User: A glutamate on a strand of the target, a lipocalin-like protein from Olleya, hydrogen-bonds to three consecutive residues of my 63-residue minibinder.

Target: MKNTILLSVILLLLFSCNNNSDINRETSTKDFTEIKTDNKSKNLQGAWQLVSFYNYVNDKIKDSTISNANQKQIKLFTDGKFMWSKKRPADSTEWFAFGRYNINDNILTEHVEYGSLTMDNIMKLRKTFEYELILSKNRFSQVELDENGSRIYSENYIKLE

Starting binder: MKKKEDRLSFMGLIDYFYLIENGVMTEEEAEEQLEEISGDPRAVNAYFEYLQELVKEYEKKKQ

Predicted complex (target, then binder):
């Protein structure tokens, strides 16, 4: 039989950096400072449609799959909140989640507050998810990373509005 | 006490529970699979890719 090591692995989520950024307590006096820091958040706000997926090996794209026309996945971002919905055509299974997000450097952090039944099961294990964010005017990718920070998988979106 | 499923990425968790919910794997089979893989990130990612293949096959048959 396979040699299985029963390990009690403590999985530390290194998101413990305080993201309550004290932006120098200057929100009331600096209109132009908002443009630089807020551009990523403002550019992410809106509605996005999933168009493809990447699998990665050694931080390089291993393969690419175009989203099936029968598989709908829309993601919305507002000022600090997100929601997504996903429907698989094969069995009409539906998933959705709602929560809050922040962007710190190139990391999108989402805290899931509620969702569909599958999300309830996931939330028993983990409610906070971090992705590498790749963002341009009309496209974004959320890239899942392994424990070493290496790319695993991405969902790639185009902007609807 | 952390469950072994907590080693999966978000999409890994989605696929894992999807396959169980639709009877492609039993809970027991899925737990045994997770116990057999190491905590090494490459092994975990290989398991994720395996789950992706199971999802593709399941959905192909439902066409």
């Amino acid at each position: 039989m396979k040699n299985t090591i029963l390990l009690s692995v403590i999985l530390l989520l290194l998101f413990s950096c305080n993201n309550n950024s004290d932006i120098n307590r200057e929100t009331s006096t600096k209109d132009f400072t908002e443009i630089k820091t807020d551009n990523k958040s403002k550019n992410l706000q809106g509605a996005w449609q999933l168009v493809s997926f990447y699998n990665y090996v050694n931080d390089k794209i291993k393969d690419s799959t175009i989203s099936n026309a029968n598989q709908k996945q829309i993601k919305l971002f507002t000022d600090g909140k997100f929601m997504w919905s996903k429907k698989r055509p094969a069995d009409s299974t539906e998933w959705f989640a709602f929560g809050r997000y922040n962007i710190n450097d190139n990391i999108l952090t989402e805290h899931v507050e509620y969702g569909s039944l599958t999300m309830d099961n996931i939330m028993k294990l983990r409610k906070t998810f971090e992705y590498e964010l790749i963002l341009s005017k009309n496209r974004f990718s959320q890239v899942e990373l392994d424990e070493n920070g290496s790319r695993i998988y991405s969902e790639n979106y185009i902007k609807l509005e | 006490m952390k469950k072994k499923e907590d080693r999966l990425s978000f999409m890994g968790l989605i696929d894992y529970f999807y396959l169980i919910e639709n009877g492609v794997m039993t809970e027991e089979e899925a737990e045994e699979q997770l116990e057999e893989i190491s905590g090494d990130p490459r092994a975990v990612n290989a398991y994720f890719e395996y789950l992706q293949e199971l999802v593709k096959e399941y959905e192909k048959k439902k066409q």

Reply: That is target Glu144, which meets binder Ser9, Phe10 and Met11. All structures and outcomes here are computed, not measured, so real binding may differ.

User: Are Tyr18Phe, Pro41Ile and Phe48Val worth making in the binder?

Reply: Probably not; binding is predicted to fall sharply, with no reliable pose. Tyr18 lies against target Arg88, Asp91, Thr93 and Trp95, a largely polar patch that may want its hydroxyl. Pro41 touches target Asp146 and Glu147, and Phe48 meets target Tyr153, so any of the three could matter.

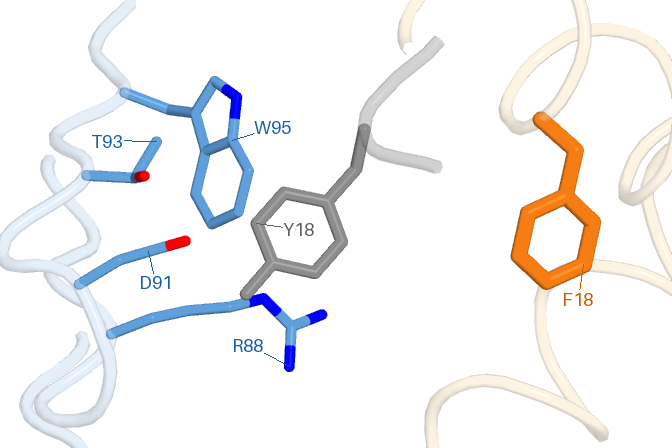
Tyr18Phe overlaid on the earlier pose, with the old side chain gray, the new one orange, and target Arg88, Asp91, Thr93 and Trp95 blue. These views use one predicted model apiece and draw its polar contacts as dashes; a bond that most other predictions lack is treated as absent in the text.

User: Does binding rise after Asp6Trp and Glu59Asp?

Reply: Yes, it is predicted to rise, and this becomes the working design. Position 6 trades a salt bridge with target Arg126 for a backbone hydrogen bond, while the shorter Asp59 keeps the bridge to target Arg88. The binder shifts, with Asn45 gaining a hydrogen bond to target Asp146 and Asp15 losing its bridge to Arg88. Neither substitution can take sole credit.

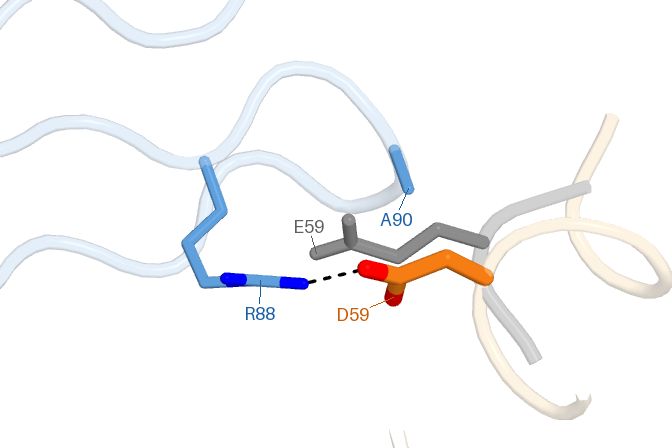
Glu59Asp beside target Arg88 and Ala90.

User: Is Phe17Ile with Asn45Ser an improvement?

Reply: No, a large predicted regression, without a dependable pose. Isoleucine may cover target Asn121, Ile122 and Leu125 less well than the ring, and serine may fall short of target Asp146.

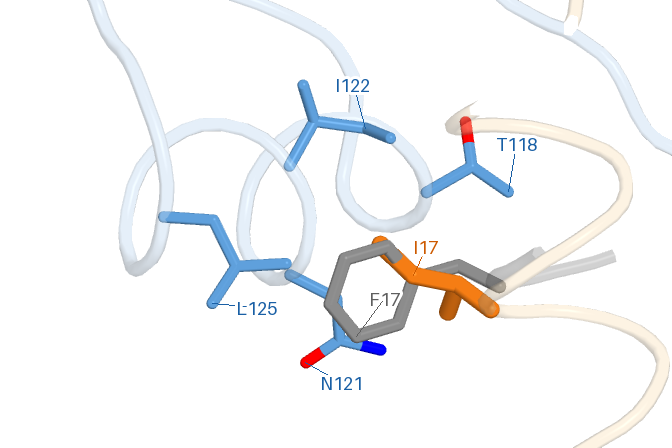
Phe17Ile near target Asn121, Ile122 and Leu125.

User: Would switching to Ser9Phe and Pro41Lys improve the working design?

Reply: No, a major setback is expected, and placement becomes uncertain. Phenylalanine lacks the hydroxyl that serine can offer target Glu144. Replacing Pro41, next to target Glu147, may also loosen the binder's third helix.

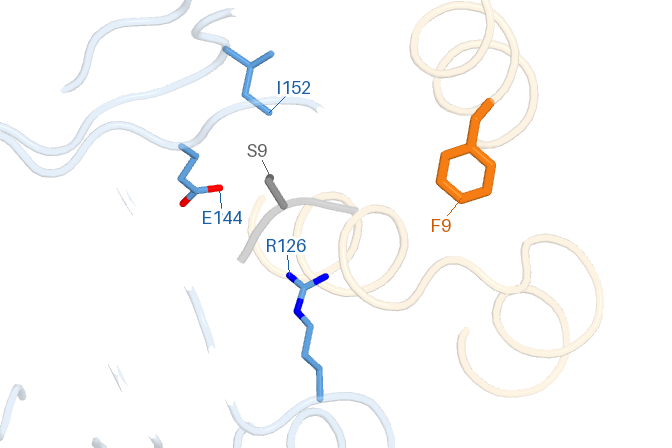
Ser9Phe overlaid on the earlier pose, with target Arg126, Glu144 and Ile152.

User: How do Ser9Asn and Phe10His change affinity?

Reply: They are predicted to lower it greatly, leaving no clear pose. Phe10 nestles among target Trp84, Met119, Phe129 and Tyr131, a hydrophobic pocket that probably suits polar histidine poorly. Asn9 may also disturb the bond to target Glu144.

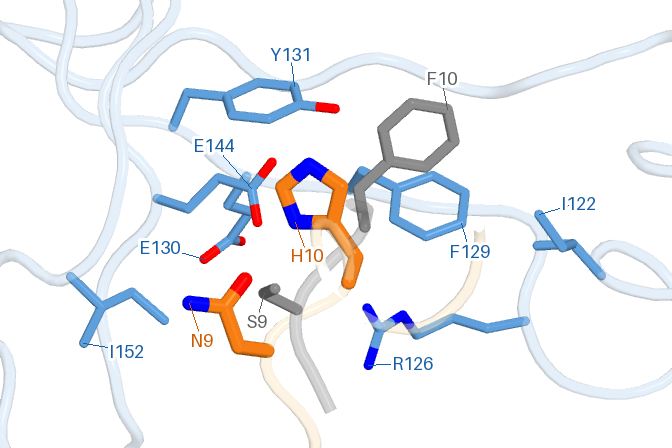
Phe10His and Ser9Asn on the earlier pose, with target Phe129, Tyr131 and Glu144.

User: Do Ile14Tyr and Gln52Leu make it bind better?

Reply: No, modelled binding is much worse, and the pose is unresolved. Tyrosine may crowd the space Ile14 fills against target Trp95 and Ile122, while leucine cannot reproduce Gln52's hydrogen bond to target Asn55.

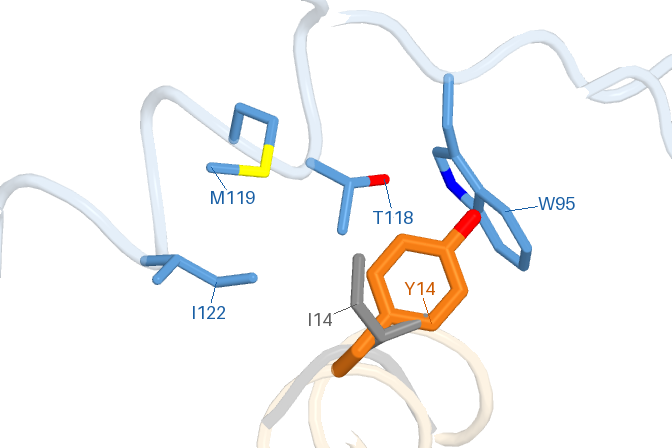
Ile14Tyr on the earlier pose, with target Trp95, Met119 and Ile122.

User: Is Ile14Tyr worth pairing with Leu8Met?

Reply: Probably not; a steep drop is predicted, with no trustworthy pose. Leu8 bonds to target Arg126 through backbone, which methionine could preserve, so suspicion falls on the bulky tyrosine, though it is not isolated.

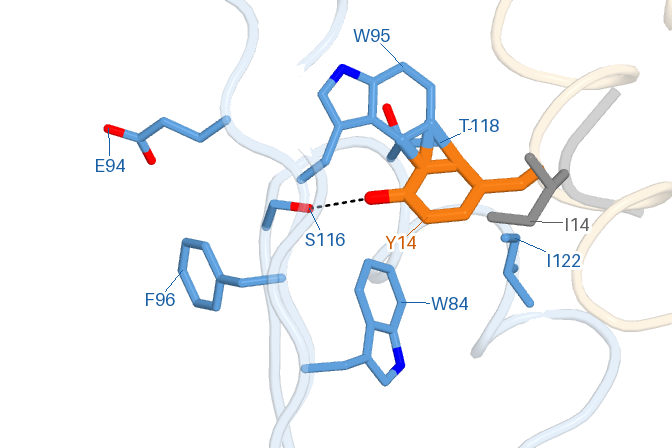
Ile14Tyr with target Trp84, Trp95 and Ile122.

User: Does binding rise with Ile14Leu and Gln52Ile?

Reply: No, computed binding falls heavily, and docking is uncertain. Leucine's different branching may fit target Trp95 and Ile122 poorly, or removing the amide that bonds to target Asn55 may be enough.

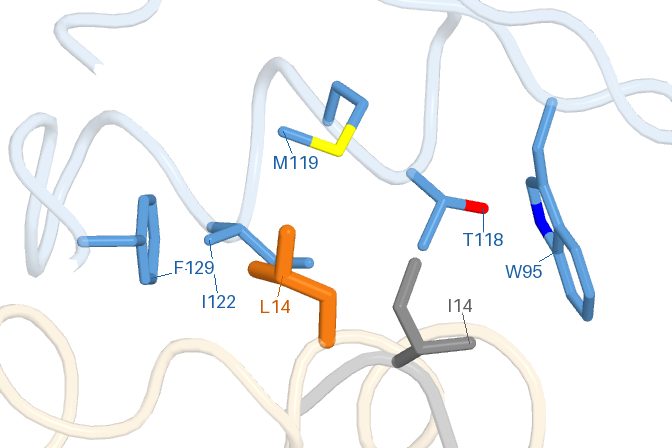
Ile14Leu on the earlier pose, with target Trp95, Ile122 and Phe129.

User: Do Asn22Arg and Asn45His represent an improvement?

Reply: No, a severe predicted regression, with no settled pose. Asn22 has no steady target contact, so the likelier cause is histidine disrupting the hydrogen bond from position 45 to target Asp146.

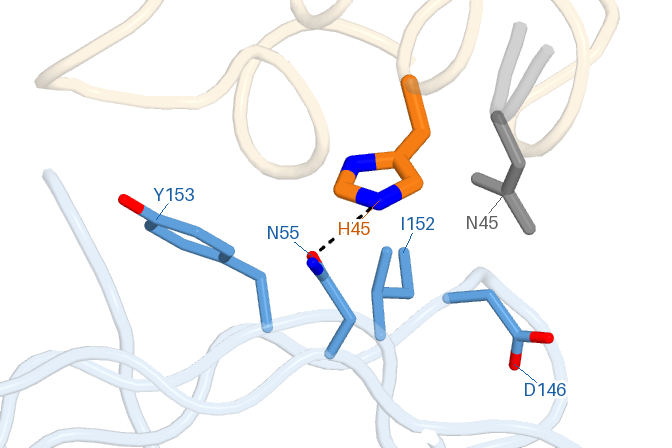
Asn45His with target Asp146, Ile152 and Tyr153.

User: Would adopting Trp6Glu and Met11Glu help?

Reply: No, a large setback is predicted, and the binder is not reliably placed. Trp6 has a backbone bond to target Arg126, and Met11 rests on target Tyr153. Glutamate at 11 would sit near target Glu144, where like charges may repel.

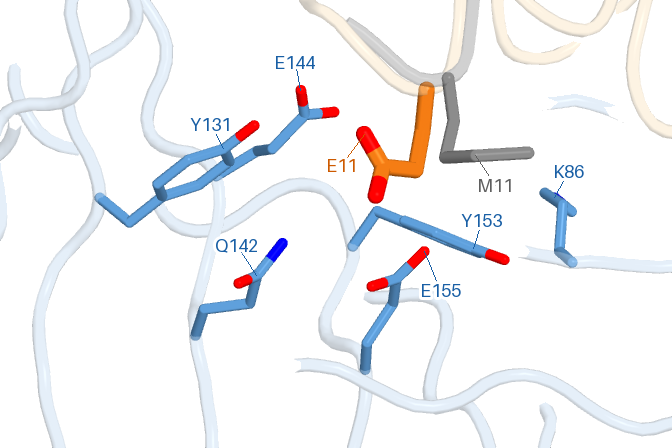
Met11Glu with target Glu144, Tyr153 and Glu155.

User: What do Trp6Gln, Phe10His and Asn45Gln do to affinity?

Reply: Expected affinity drops greatly, without a credible pose. The variant alters contacts with target Arg126, the hydrophobic pocket and target Asp146 at once, so the causes cannot be separated.

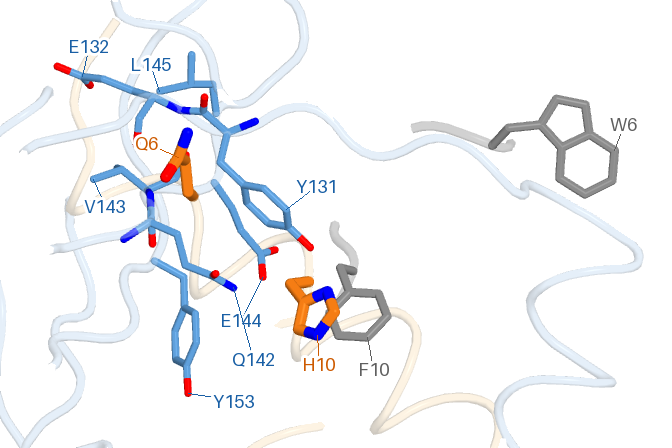
Phe10His and Trp6Gln on the earlier pose, with target Tyr131, Glu144 and Tyr153.

User: Is binding better with Phe48Val, Gln52Tyr and Asp59Met?

Reply: No, it is predicted to be far worse, with no firm placement. The third helix gives up its ring against target Tyr153, its amide for target Asn55 and its charge for target Arg88, plausibly weakening that whole face.

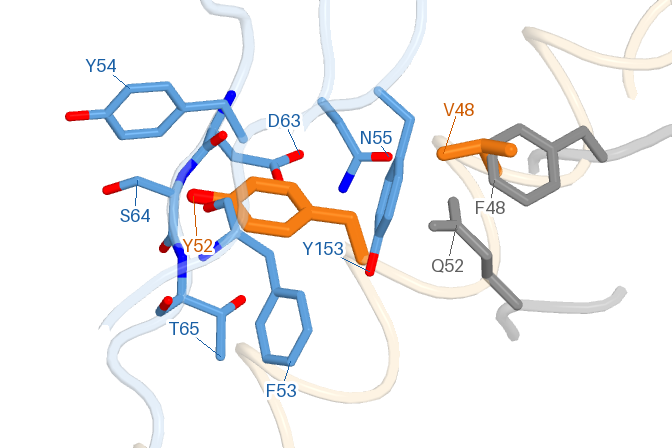
Gln52Tyr and Phe48Val on the earlier pose, with target Asn55 and Tyr153.

User: I'm considering Trp6Gln, Arg7Lys and Met11Gln. Worth it?

Reply: Probably, yes. A gain in binding is predicted, and this becomes the working design. Gln6 leans on target Leu125 instead of bonding to Arg126. Lys7 keeps arginine's contact with target Glu147 and adds a salt bridge. Gln11 preserves the backbone bond to target Glu144 and the packing against Tyr153. The new bridge is a plausible contributor, but all three substitutions arrive together.

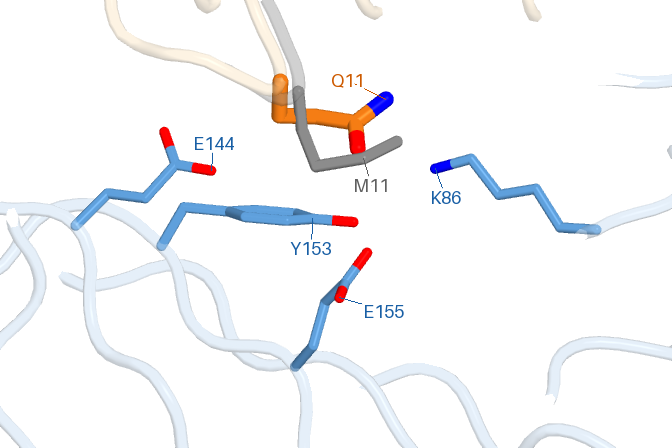
Met11Gln with target Lys86, Glu144, Tyr153 and Glu155.

User: Does binding rise after Phe10His, Phe17Tyr and Asn45Gln?

Reply: No, modelled binding falls sharply. In a shifted pose, His10 hydrogen-bonds to target Tyr131 but loses Trp84 and Met119. Tyr17 loses target Asn121, and Gln45 touches target Ile152 instead of bonding to Asp146. The new polar contacts apparently do not repay these losses.

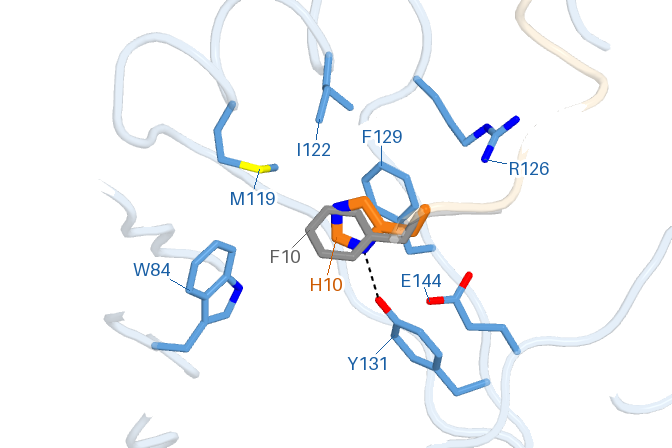
Phe10His with target Trp84, Met119, Phe129 and Tyr131.

User: Is the Lys2Ile and Lys7Arg variant an improvement?

Reply: No, a predicted regression. Position 2 has no steady target contact either way, while Arg7 loses the salt bridge and only grazes target Glu147. That suggests lysine places its charge better here.

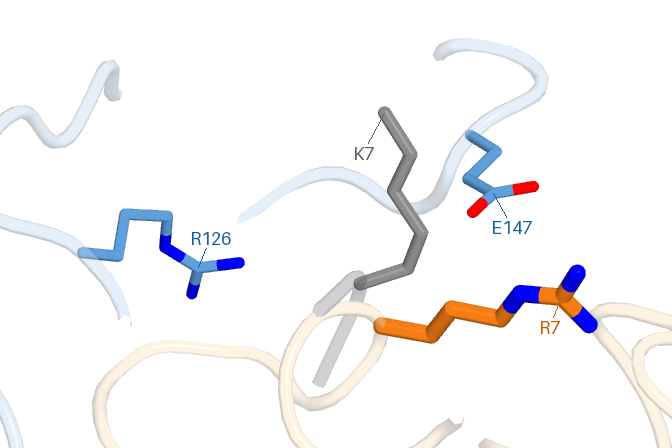
Lys7Arg with target Arg126 and Glu147.

User: Would moving to Asn45His and Glu49Gln improve things?

Reply: No, a major setback is expected, with the pose in doubt. Glu49 only brushes target Lys62, so disturbing Asn45's bond to target Asp146 again seems the likelier cause.

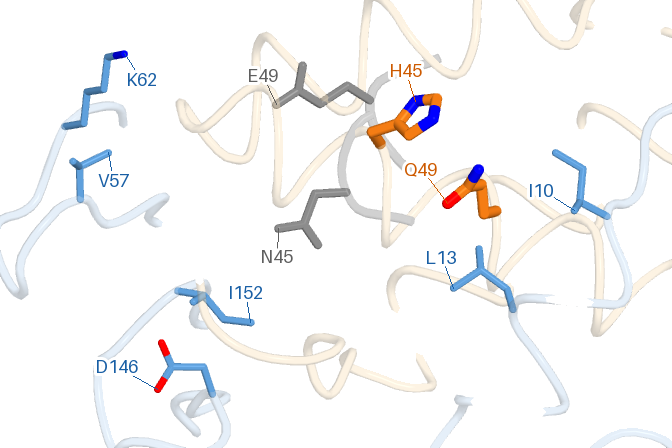
Asn45His and Glu49Gln with target Lys62, Asp146 and Ile152.

User: How do Leu8Trp, Phe17Asn and Phe48Met affect affinity?

Reply: They are predicted to cut it severely, and no convincing pose emerges. Small, polar asparagine probably cannot replace Phe17 against target Ile122 and Leu125. Added bulk near target Arg126 and the missing ring at target Tyr153 may contribute.

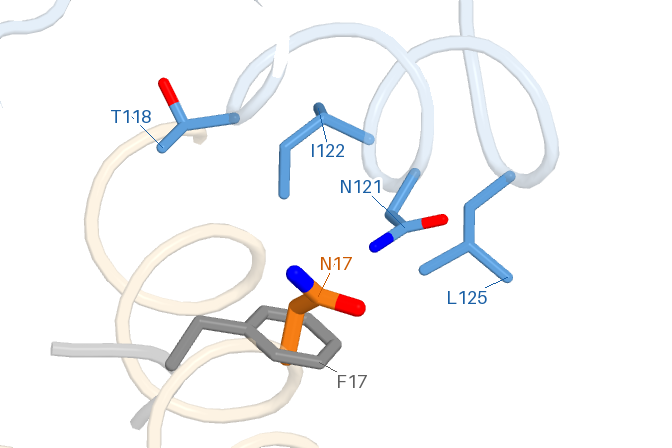
Phe17Asn with target Asn121, Ile122 and Leu125.

User: Do Phe10His, Ile14Gln and Phe48Leu make it bind better?

Reply: No, predicted binding is worse. The pose shifts, His10 again loses target Trp84 and Met119, and Leu48 leaves target Tyr153, scarcely reaching Ile152. Gln14 keeps target Trp95 and Ile122 and adds a hydrogen bond to target Lys86, which might explain why this falls less than the other His10 variants.

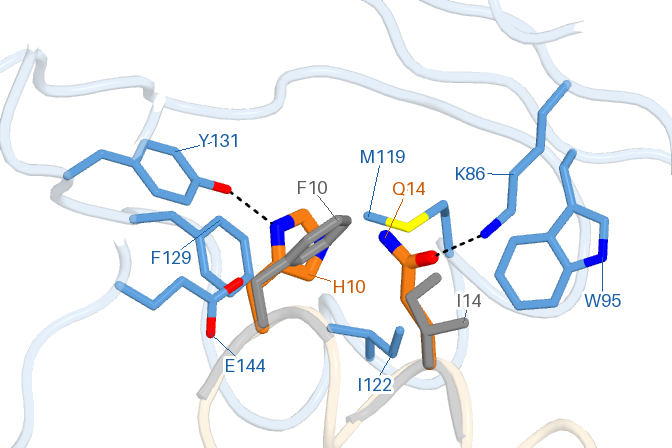
Phe10His and Ile14Gln with target Lys86, Trp95, Ile122 and Tyr131.

User: Which design comes out best?

Reply: The working design carrying Asp6Gln, Arg7Lys, Met11Gln and Glu59Asp. It is predicted to bind far better than the start, with a confidently modelled interface.

Final binder: MKKKEQKLSFQGLIDYFYLIENGVMTEEEAEEQLEEISGDPRAVNAYFEYLQELVKEYDKKKQ

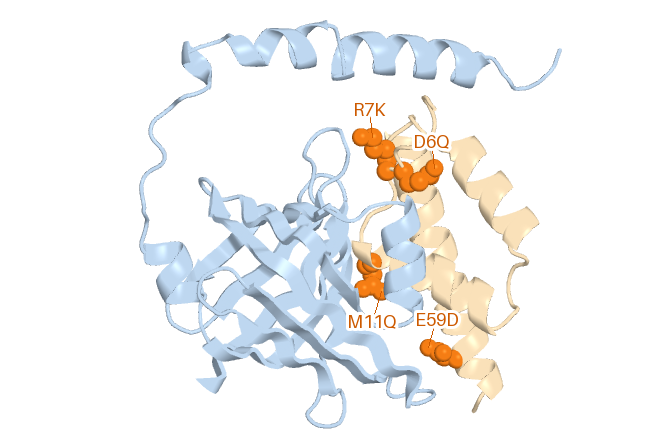
The final complex, with the target pale blue, the binder pale orange and side chains that differ from the start as orange spheres.

User: What does this target want from a binder?

Reply: The predictions favor a hydrophobic center, although grouped substitutions make each position's role an inference. Phe10 fills the pocket of target Trp84, Met119, Phe129 and Tyr131, while binder Leu13, Ile14 and Phe17 cover target Ile122. Aromatic rings also suit position 48, against target Tyr153, and position 18, where tyrosine hydrogen-bonds to target Arg88 and Asp91.

Around that center, they favor matched polar partners: Lys7 for target Glu147, Ser9 and an uncharged residue 11 for target Glu144, Asn45 for target Asp146, Gln52 for target Asn55, and an acid at 59 for target Arg88. They argue against histidine at 10, bulky rings at 9 or 14, an acid at 11, losing the rings at 17 or 48, and replacing Asn45 or Gln52.